Q: Which surface of the target does this minibinder cover?

A: A largely helical face of a bacterial PadR family transcriptional regulator, where hydrophobic side chains lie among charged and polar ones. The binder, 67 residues long, meets it mainly through its second helix. Every structure and binding effect here is computed rather than measured.

Q: Here is the target sequence: MPFRTCPRHRKEHPCTCAMGNLYRFVEPVMLFLLQRKGHSYGYELANDVHEFALTDAKLETSALYKTLRQLEQNDCVVSKWDVKGNGPARRLYALTPRGRQHLNEWVTVLDHISASMARLVAAARTSVYAADSKNESLRPRQRHAGHARTGKVS

And here is the starting binder: SELERLERLLEALIRSVRRFIRRLRREARRAGGEEAYRLRSRASMFEDWLSALEDVLREVRARIAAQ

Predicted complex (target, then binder):
Amino acid sequence: MPFRTCPRHRKEHPCTCAMGNLYRFVEPVMLFLLQRKGHSYGYELANDVHEFALTDAKLETSALYKTLRQLEQNDCVVSKWDVKGNGPARRLYALTPRGRQHLNEWVTVLDHISASMARLVAAARTSVYAADSKNESLRPRQRHAGHARTGKVS
Amino acid sequence: SELERLERLLEALIRSVRRFIRRLRREARRAGGEEAYRLRSRASMFEDWLSALEDVLREVRARIAAQ
């Protein structure tokens, strides 16, 4: 099966650069790194985020710092200048309690997405899984006695 | 074809994600305070995922049309 060639990768194997709009999913990785490390400089986050890259798309440093600004505006991180060490002062970032809660919501969402994608991959590899998934989704759940006259189902 | 099967699977997943987002948004309207905020945040995160799925579906459809 031929793969789409992207401007950054000339090989035929698949890449995910076309999914560039997934840059917002770097946010949970950054929150996780801050939780794991306690504190981090921005440049360390820029390096470390690639360990958990969700796509082949390159994360621009400006997008990372934009995300940090938005997280600080939303009270999810705090920062301060750190003058320790032998270099110029650098901003040191850390999670707030709201940031820890925001990460927990991301983990819940990512867990759901991961399970859904695993089912899709399995179905794409075999028709048996797709048939089972369709049967489960289409099963009538129950009838409710009530005064509602609309065809709305849930 | 394998692409047409993938298209149908993606369409079913997208419909399921849309229904889940609508449920979260309804619950957020009934909730107050921090619970409403958490539910809206979760819905927005799923909306970002839905957008990515829709991009993939467009790419699959383009490949089918090119056959």

The first step combines Arg38His, Arg42His and Met45Ile. What happens?

A: The predicted effect is negative. In the starting binder's second helix, Arg38 rests against the target's Glu105, Arg42 forms a salt bridge with it, and Met45 touches target residues Glu105, Trp106 and Val109. Histidine is shorter than arginine and mostly uncharged, so it probably suits that glutamate less well. The variant has no reliable bound structure, however, and no single edit can be blamed.

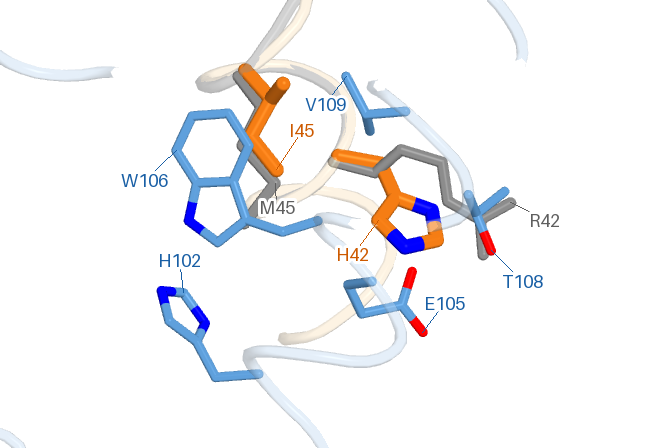
Arg42His and Met45Ile overlaid on the earlier pose near target Glu105, Trp106 and Val109, with old side chains gray, new ones orange and target residues blue. Throughout, dashed lines are the polar contacts of just the one model drawn; some don't hold up in repeat predictions, and the text doesn't count them.

Q: Back on the starting design, what does Asp55Ala do?

A: It is predicted to diminish binding. The binder's Asp55, farther along the second helix, makes a hydrogen bond to the target's Asn21. Alanine's methyl group cannot, which is a likely explanation, though the variant's placement is uncertain.

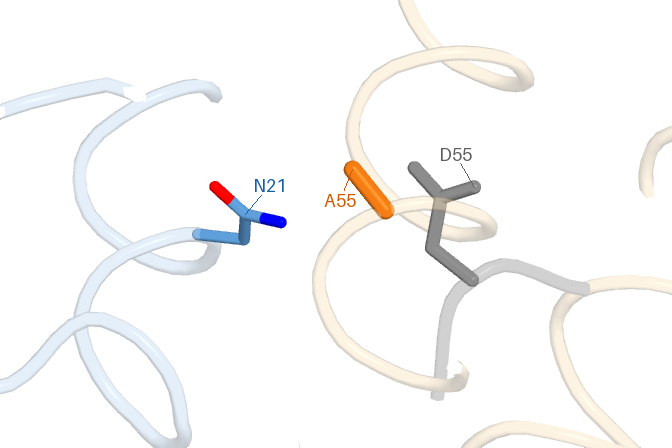
Asp55Ala beside the target's Asn21.

Q: How about Arg5Leu, Arg42Asn and Asp48Glu together?

A: Their predicted effect is negative, and the new contacts are unresolved. The binder's Arg5, in the first helix, has no stable contact to lose. Asn42 lacks the charge to pair with target Glu105, while Glu48 lengthens a side chain that forms a salt bridge with target Arg24. Either could contribute.

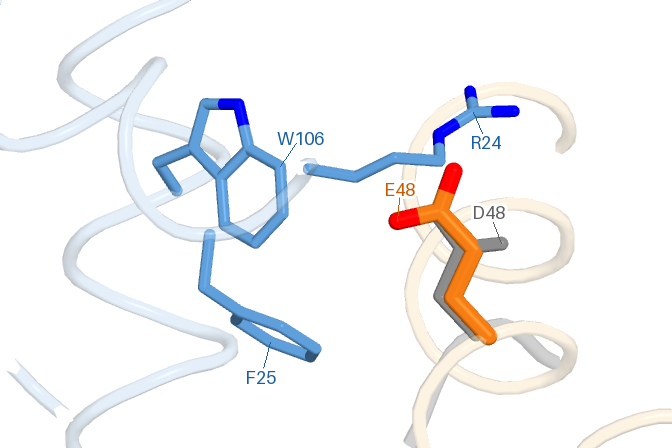
Asp48Glu overlaid on the earlier pose, with target Arg24, Phe25 and Trp106.

Q: And Arg42Phe alone?

A: This edit is predicted to diminish binding. An aromatic ring might still lean on the target's Val109, as arginine does, but it offers Glu105 no positive charge. That suggests the salt bridge matters, although no dependable model of the complex emerges.

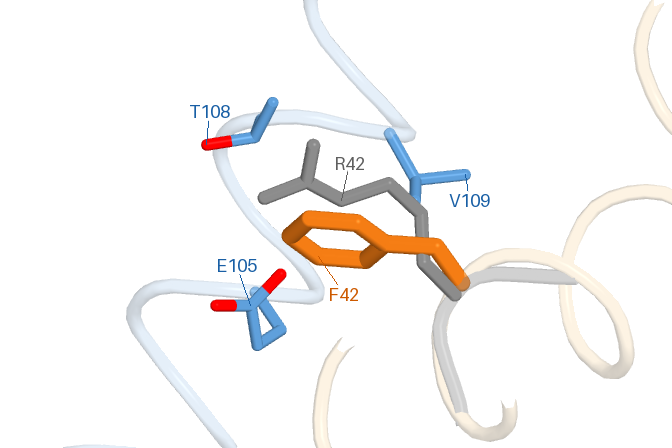
Arg42Phe superimposed on the earlier pose near target Glu105, Thr108 and Val109.

Q: What comes of Leu24Tyr, Tyr37Trp and Arg42Pro?

A: The predicted effect is negative, with no clear bound arrangement. The binder's Leu24, in the first helix, makes no lasting target contact, whereas Tyr37 in the second donates or accepts a hydrogen bond with the target, at Arg98. Proline at 42 removes the salt bridge and tends to disrupt helices, making it a plausible but unproven cause.

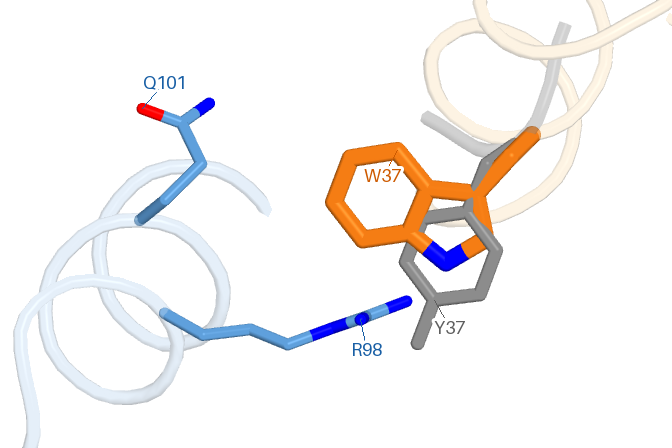
Tyr37Trp placed on the earlier pose beside target Arg98 and Gln101.

Q: What does Ala52Phe do to the starting design?

A: Predicted binding is essentially unchanged, so the edit is not kept. Both side chains at this second-helix position touch the target's Leu22. Elsewhere, binder Met45 gains contact with target His102 while binder Val56 loses target Met19, perhaps an even trade.

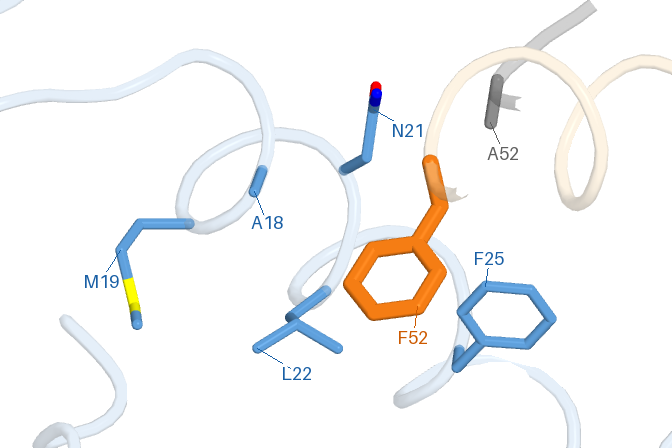
Ala52Phe among target Met19, Asn21, Leu22 and Phe25.

Q: How does Phe46Trp fare?

A: It is predicted to diminish binding. The binder's Phe46, midway along the second helix, nestles against target Val109, His112 and Ile113. Tryptophan's double ring may be too bulky there, but its position cannot be assigned with confidence.

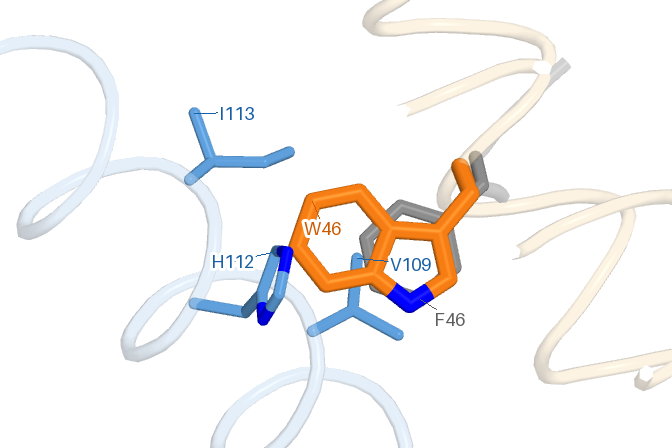
Phe46Trp overlaid on the earlier pose, with target Val109, His112 and Ile113.

Q: And Tyr37Met?

A: Here the predicted effect is negative. Tyrosine both lies against the target's Arg98 and hydrogen bonds to it. Methionine has neither the ring nor the hydroxyl, so either loss could matter, and the uncertain structure cannot distinguish them.

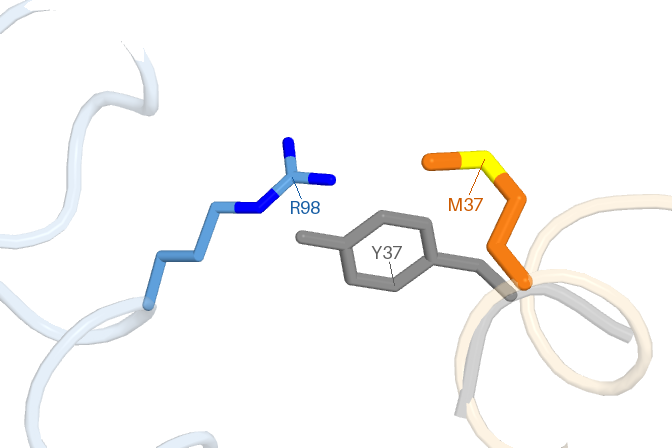
Tyr37Met superimposed on the earlier pose beside target Arg98.

Q: The next step is Leu10Ile, Arg38Lys and Val56Ala. What is the result?

A: The combination is predicted to diminish binding. Beforehand, binder Leu10 only grazes target Leu120, binder Arg38 lies against target Glu105, and binder Val56 meets target Met19. Lysine keeps the charge but changes the shape, and alanine offers less hydrophobic surface. Without a trustworthy structure, the cause stays open.

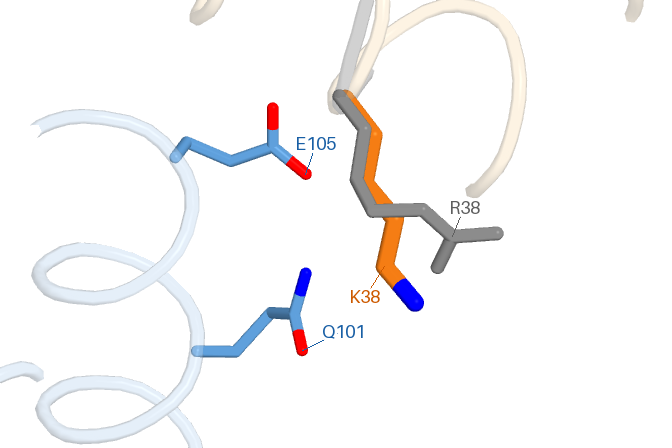
Arg38Lys placed on the earlier pose near target Gln101 and Glu105.

Q: What about Glu2Asp, Leu3Val and Leu9Glu?

A: Their predicted effect is negative. Of these first-helix residues, only Leu9 consistently touches the target, at Leu120 and Ala123. Putting a carboxylate against those nonpolar side chains is probably costly, though the edit is not isolated and the variant's placement is unclear.

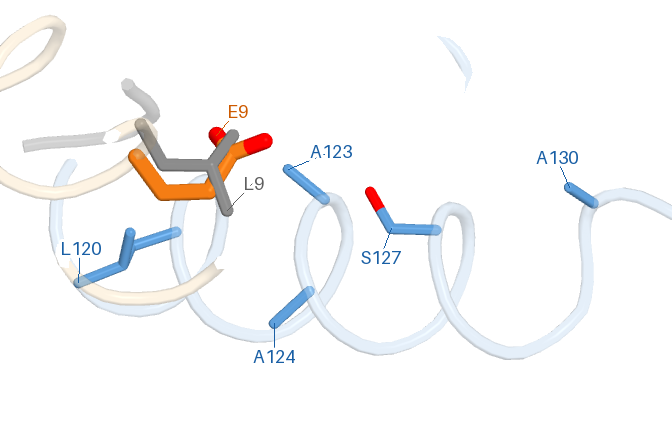
Leu9Glu near target Leu120, Ala123, Ala124 and Ser127.

Q: And Arg38Asp, Phe46Asp and Glu59Val?

A: They are predicted to diminish binding, leaving the start as the best design so far. The new contacts are unknown, but binder Asp38 would bring negative charge toward target Glu105, and Asp46 would replace a ring beside hydrophobic target residues with a charge. The binder's original Glu59 merely brushes target Arg4 and Ala18.

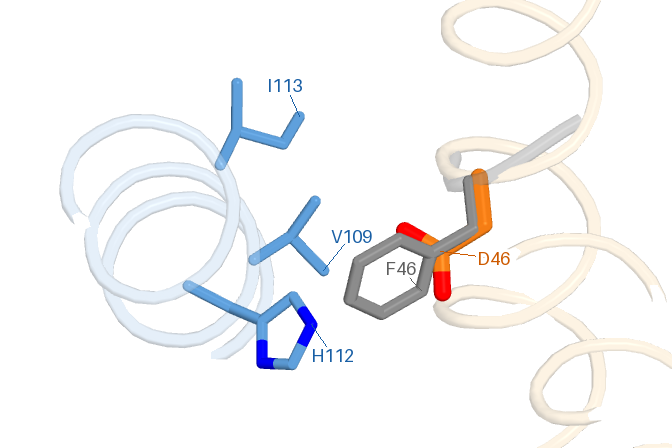
Phe46Asp overlaid on the earlier pose among target Val109, His112 and Ile113.

Q: How does Phe46Tyr fare?

A: It is predicted to boost binding greatly, and this becomes the best design so far. The ring stays against target Val109 and His112, gives up Ile113, and adds a hydrogen bond to His112. Binder Met45 and Leu53 pick up target His102 and Met117, respectively, while binder Ala52 and Val56 loosen from target Leu22 and Met19. Tyrosine seems to supply a polar partner for the histidine while keeping a ring size that fits, which neither tryptophan nor aspartate offers.

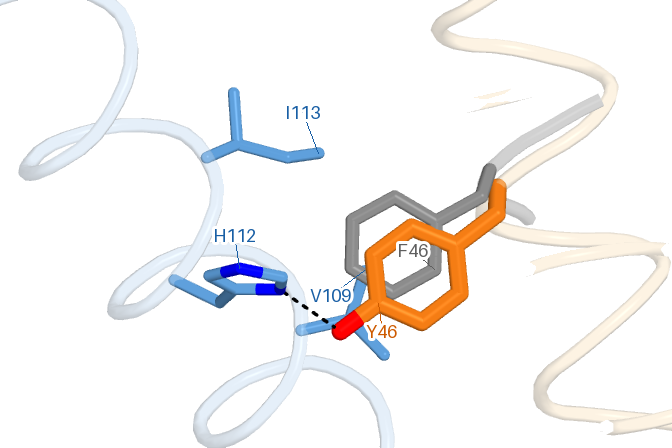
Phe46Tyr with target Val109, His112 and Ile113.

Q: With Tyr46 in place, what does Ala52Phe do?

A: Now the predicted effect is positive, and the edit is carried forward. Alanine hardly reaches the target's Leu22 in this design, whereas phenylalanine settles against target Asn21 and Phe25 as the binder shifts. Since the same edit is neutral alongside Phe46, its value seems to depend on how the rest of the helix sits.

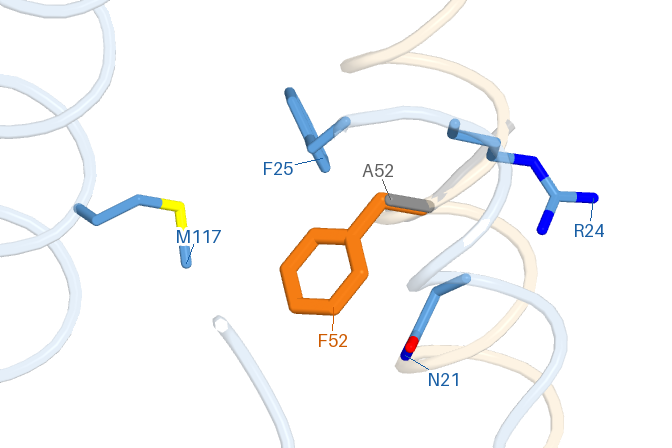
Ala52Phe, with the old binder overlaid on the new pose, near target Asn21, Arg24, Phe25 and Met117.

Q: What follows from Trp49Tyr on that design?

A: The predicted effect is about neutral, so Trp49 stays. Either ring, in the middle of the second helix, contacts target Ile113, Ser116 and Met117, and tyrosine adds a hydrogen bond to Ser116. The binder moves, gaining contacts through Phe52 and Asp55 but losing that between its Leu53 and target Met117. An extra hydrogen bond need not bring a net gain.

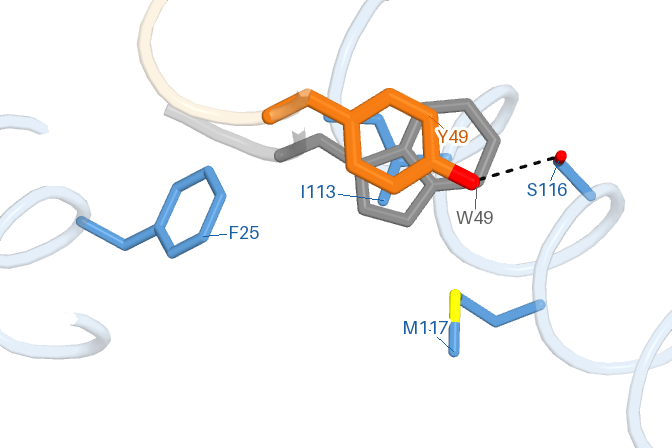
Trp49Tyr among target Phe25, Ile113, Ser116 and Met117.

Q: And Arg42Asp?

A: This is predicted to diminish binding sharply, and it is dropped. The salt bridge with target Glu105 gives way to two negative charges close together. The binder shifts and, despite some new contacts, its Leu6 and Leu10 leave target Leu120 and its Tyr37 leaves target Arg98. Repulsion probably compounds the lost attraction, consistent with the poorer prediction for every variant that replaces Arg42.

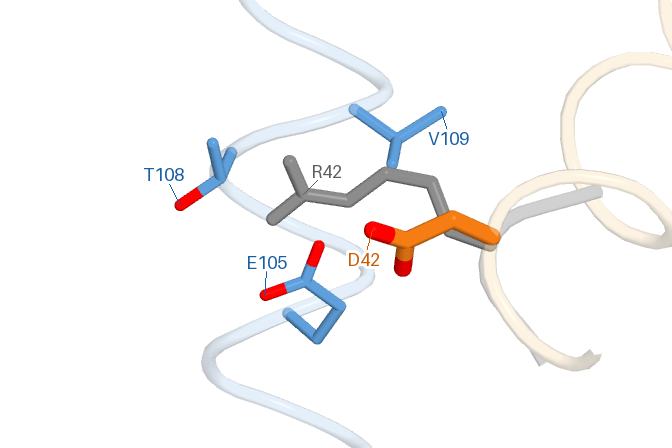
Arg42Asp beside target Glu105, Thr108 and Val109.

Q: What do Phe20Arg, Tyr37Trp and Asp48Val do together?

A: They are predicted to boost binding, and all three are kept. Binder position 20, in the first helix, has no persistent target contact before or after. Trp37 extends tyrosine's contact with target Arg98 to Cys76 and His102. Val48 retains target Arg24 and Trp106 and adds Phe25. As the binder resettles, its Ser51 hydrogen bonds to target Arg24 and its Phe52 reaches target Leu22, while its Leu53 loses target Met117. Broader nonpolar contact may explain the gain, but no edit can be credited alone. Tyr37Trp also appears in the poorer variant containing Pro42, so a combination says little about each member.

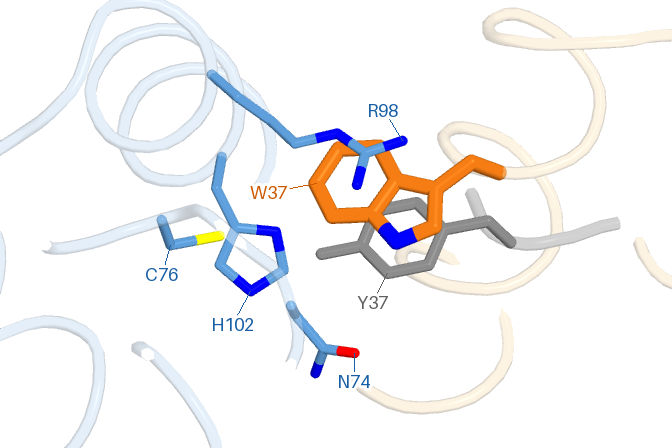
Tyr37Trp with target Asn74, Cys76, Arg98 and His102.

Q: Which design ranks best overall?

A: The one carrying Phe20Arg, Tyr37Trp, Phe46Tyr, Asp48Val and Ala52Phe. It is predicted to bind far better than the start, with a confidently modelled interface.

Its sequence is: SELERLERLLEALIRSVRRRIRRLRREARRAGGEEAWRLRSRASMYEVWLSFLEDVLREVRARIAAQ

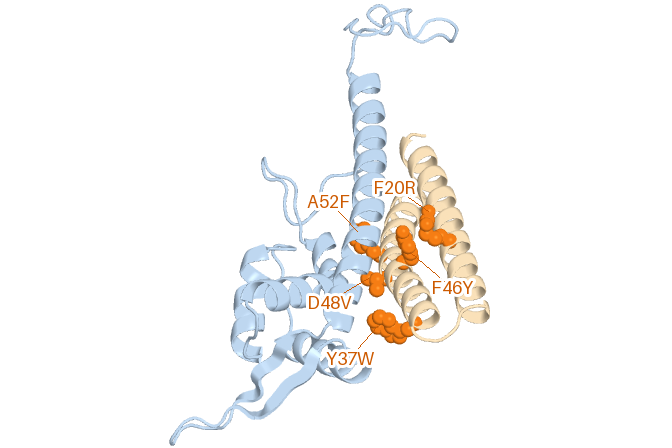
The whole final complex, with the target pale blue, the binder pale orange and side chains that differ from the start as orange spheres.

Q: So what does this target want from a binder?

A: The predictions favor a second helix with a hydrophobic center and well-matched polar groups. The clearest preferences are arginine at binder position 42, pairing with target Glu105, and tyrosine at 46, hydrogen bonding to target His112. With that tyrosine present, phenylalanine is favored at 52, near target Met19 and Leu22.

The best design also uses Met45 and Val48 against target Trp106, an aromatic ring at 49 against target Ile113, and another at 37 against target Arg98. Binder Asp55 supplies polar contacts to target Asn21 and Arg24, while Leu6 and Leu9 of the first helix cover target Leu120.

The predictions argue against replacing Arg42, especially with an acid, and against tryptophan at 46, methionine at 37 or alanine at 55. Acids at 9, 38 and 46 and proline within the helix also look unfavorable, though that evidence comes only from combined edits.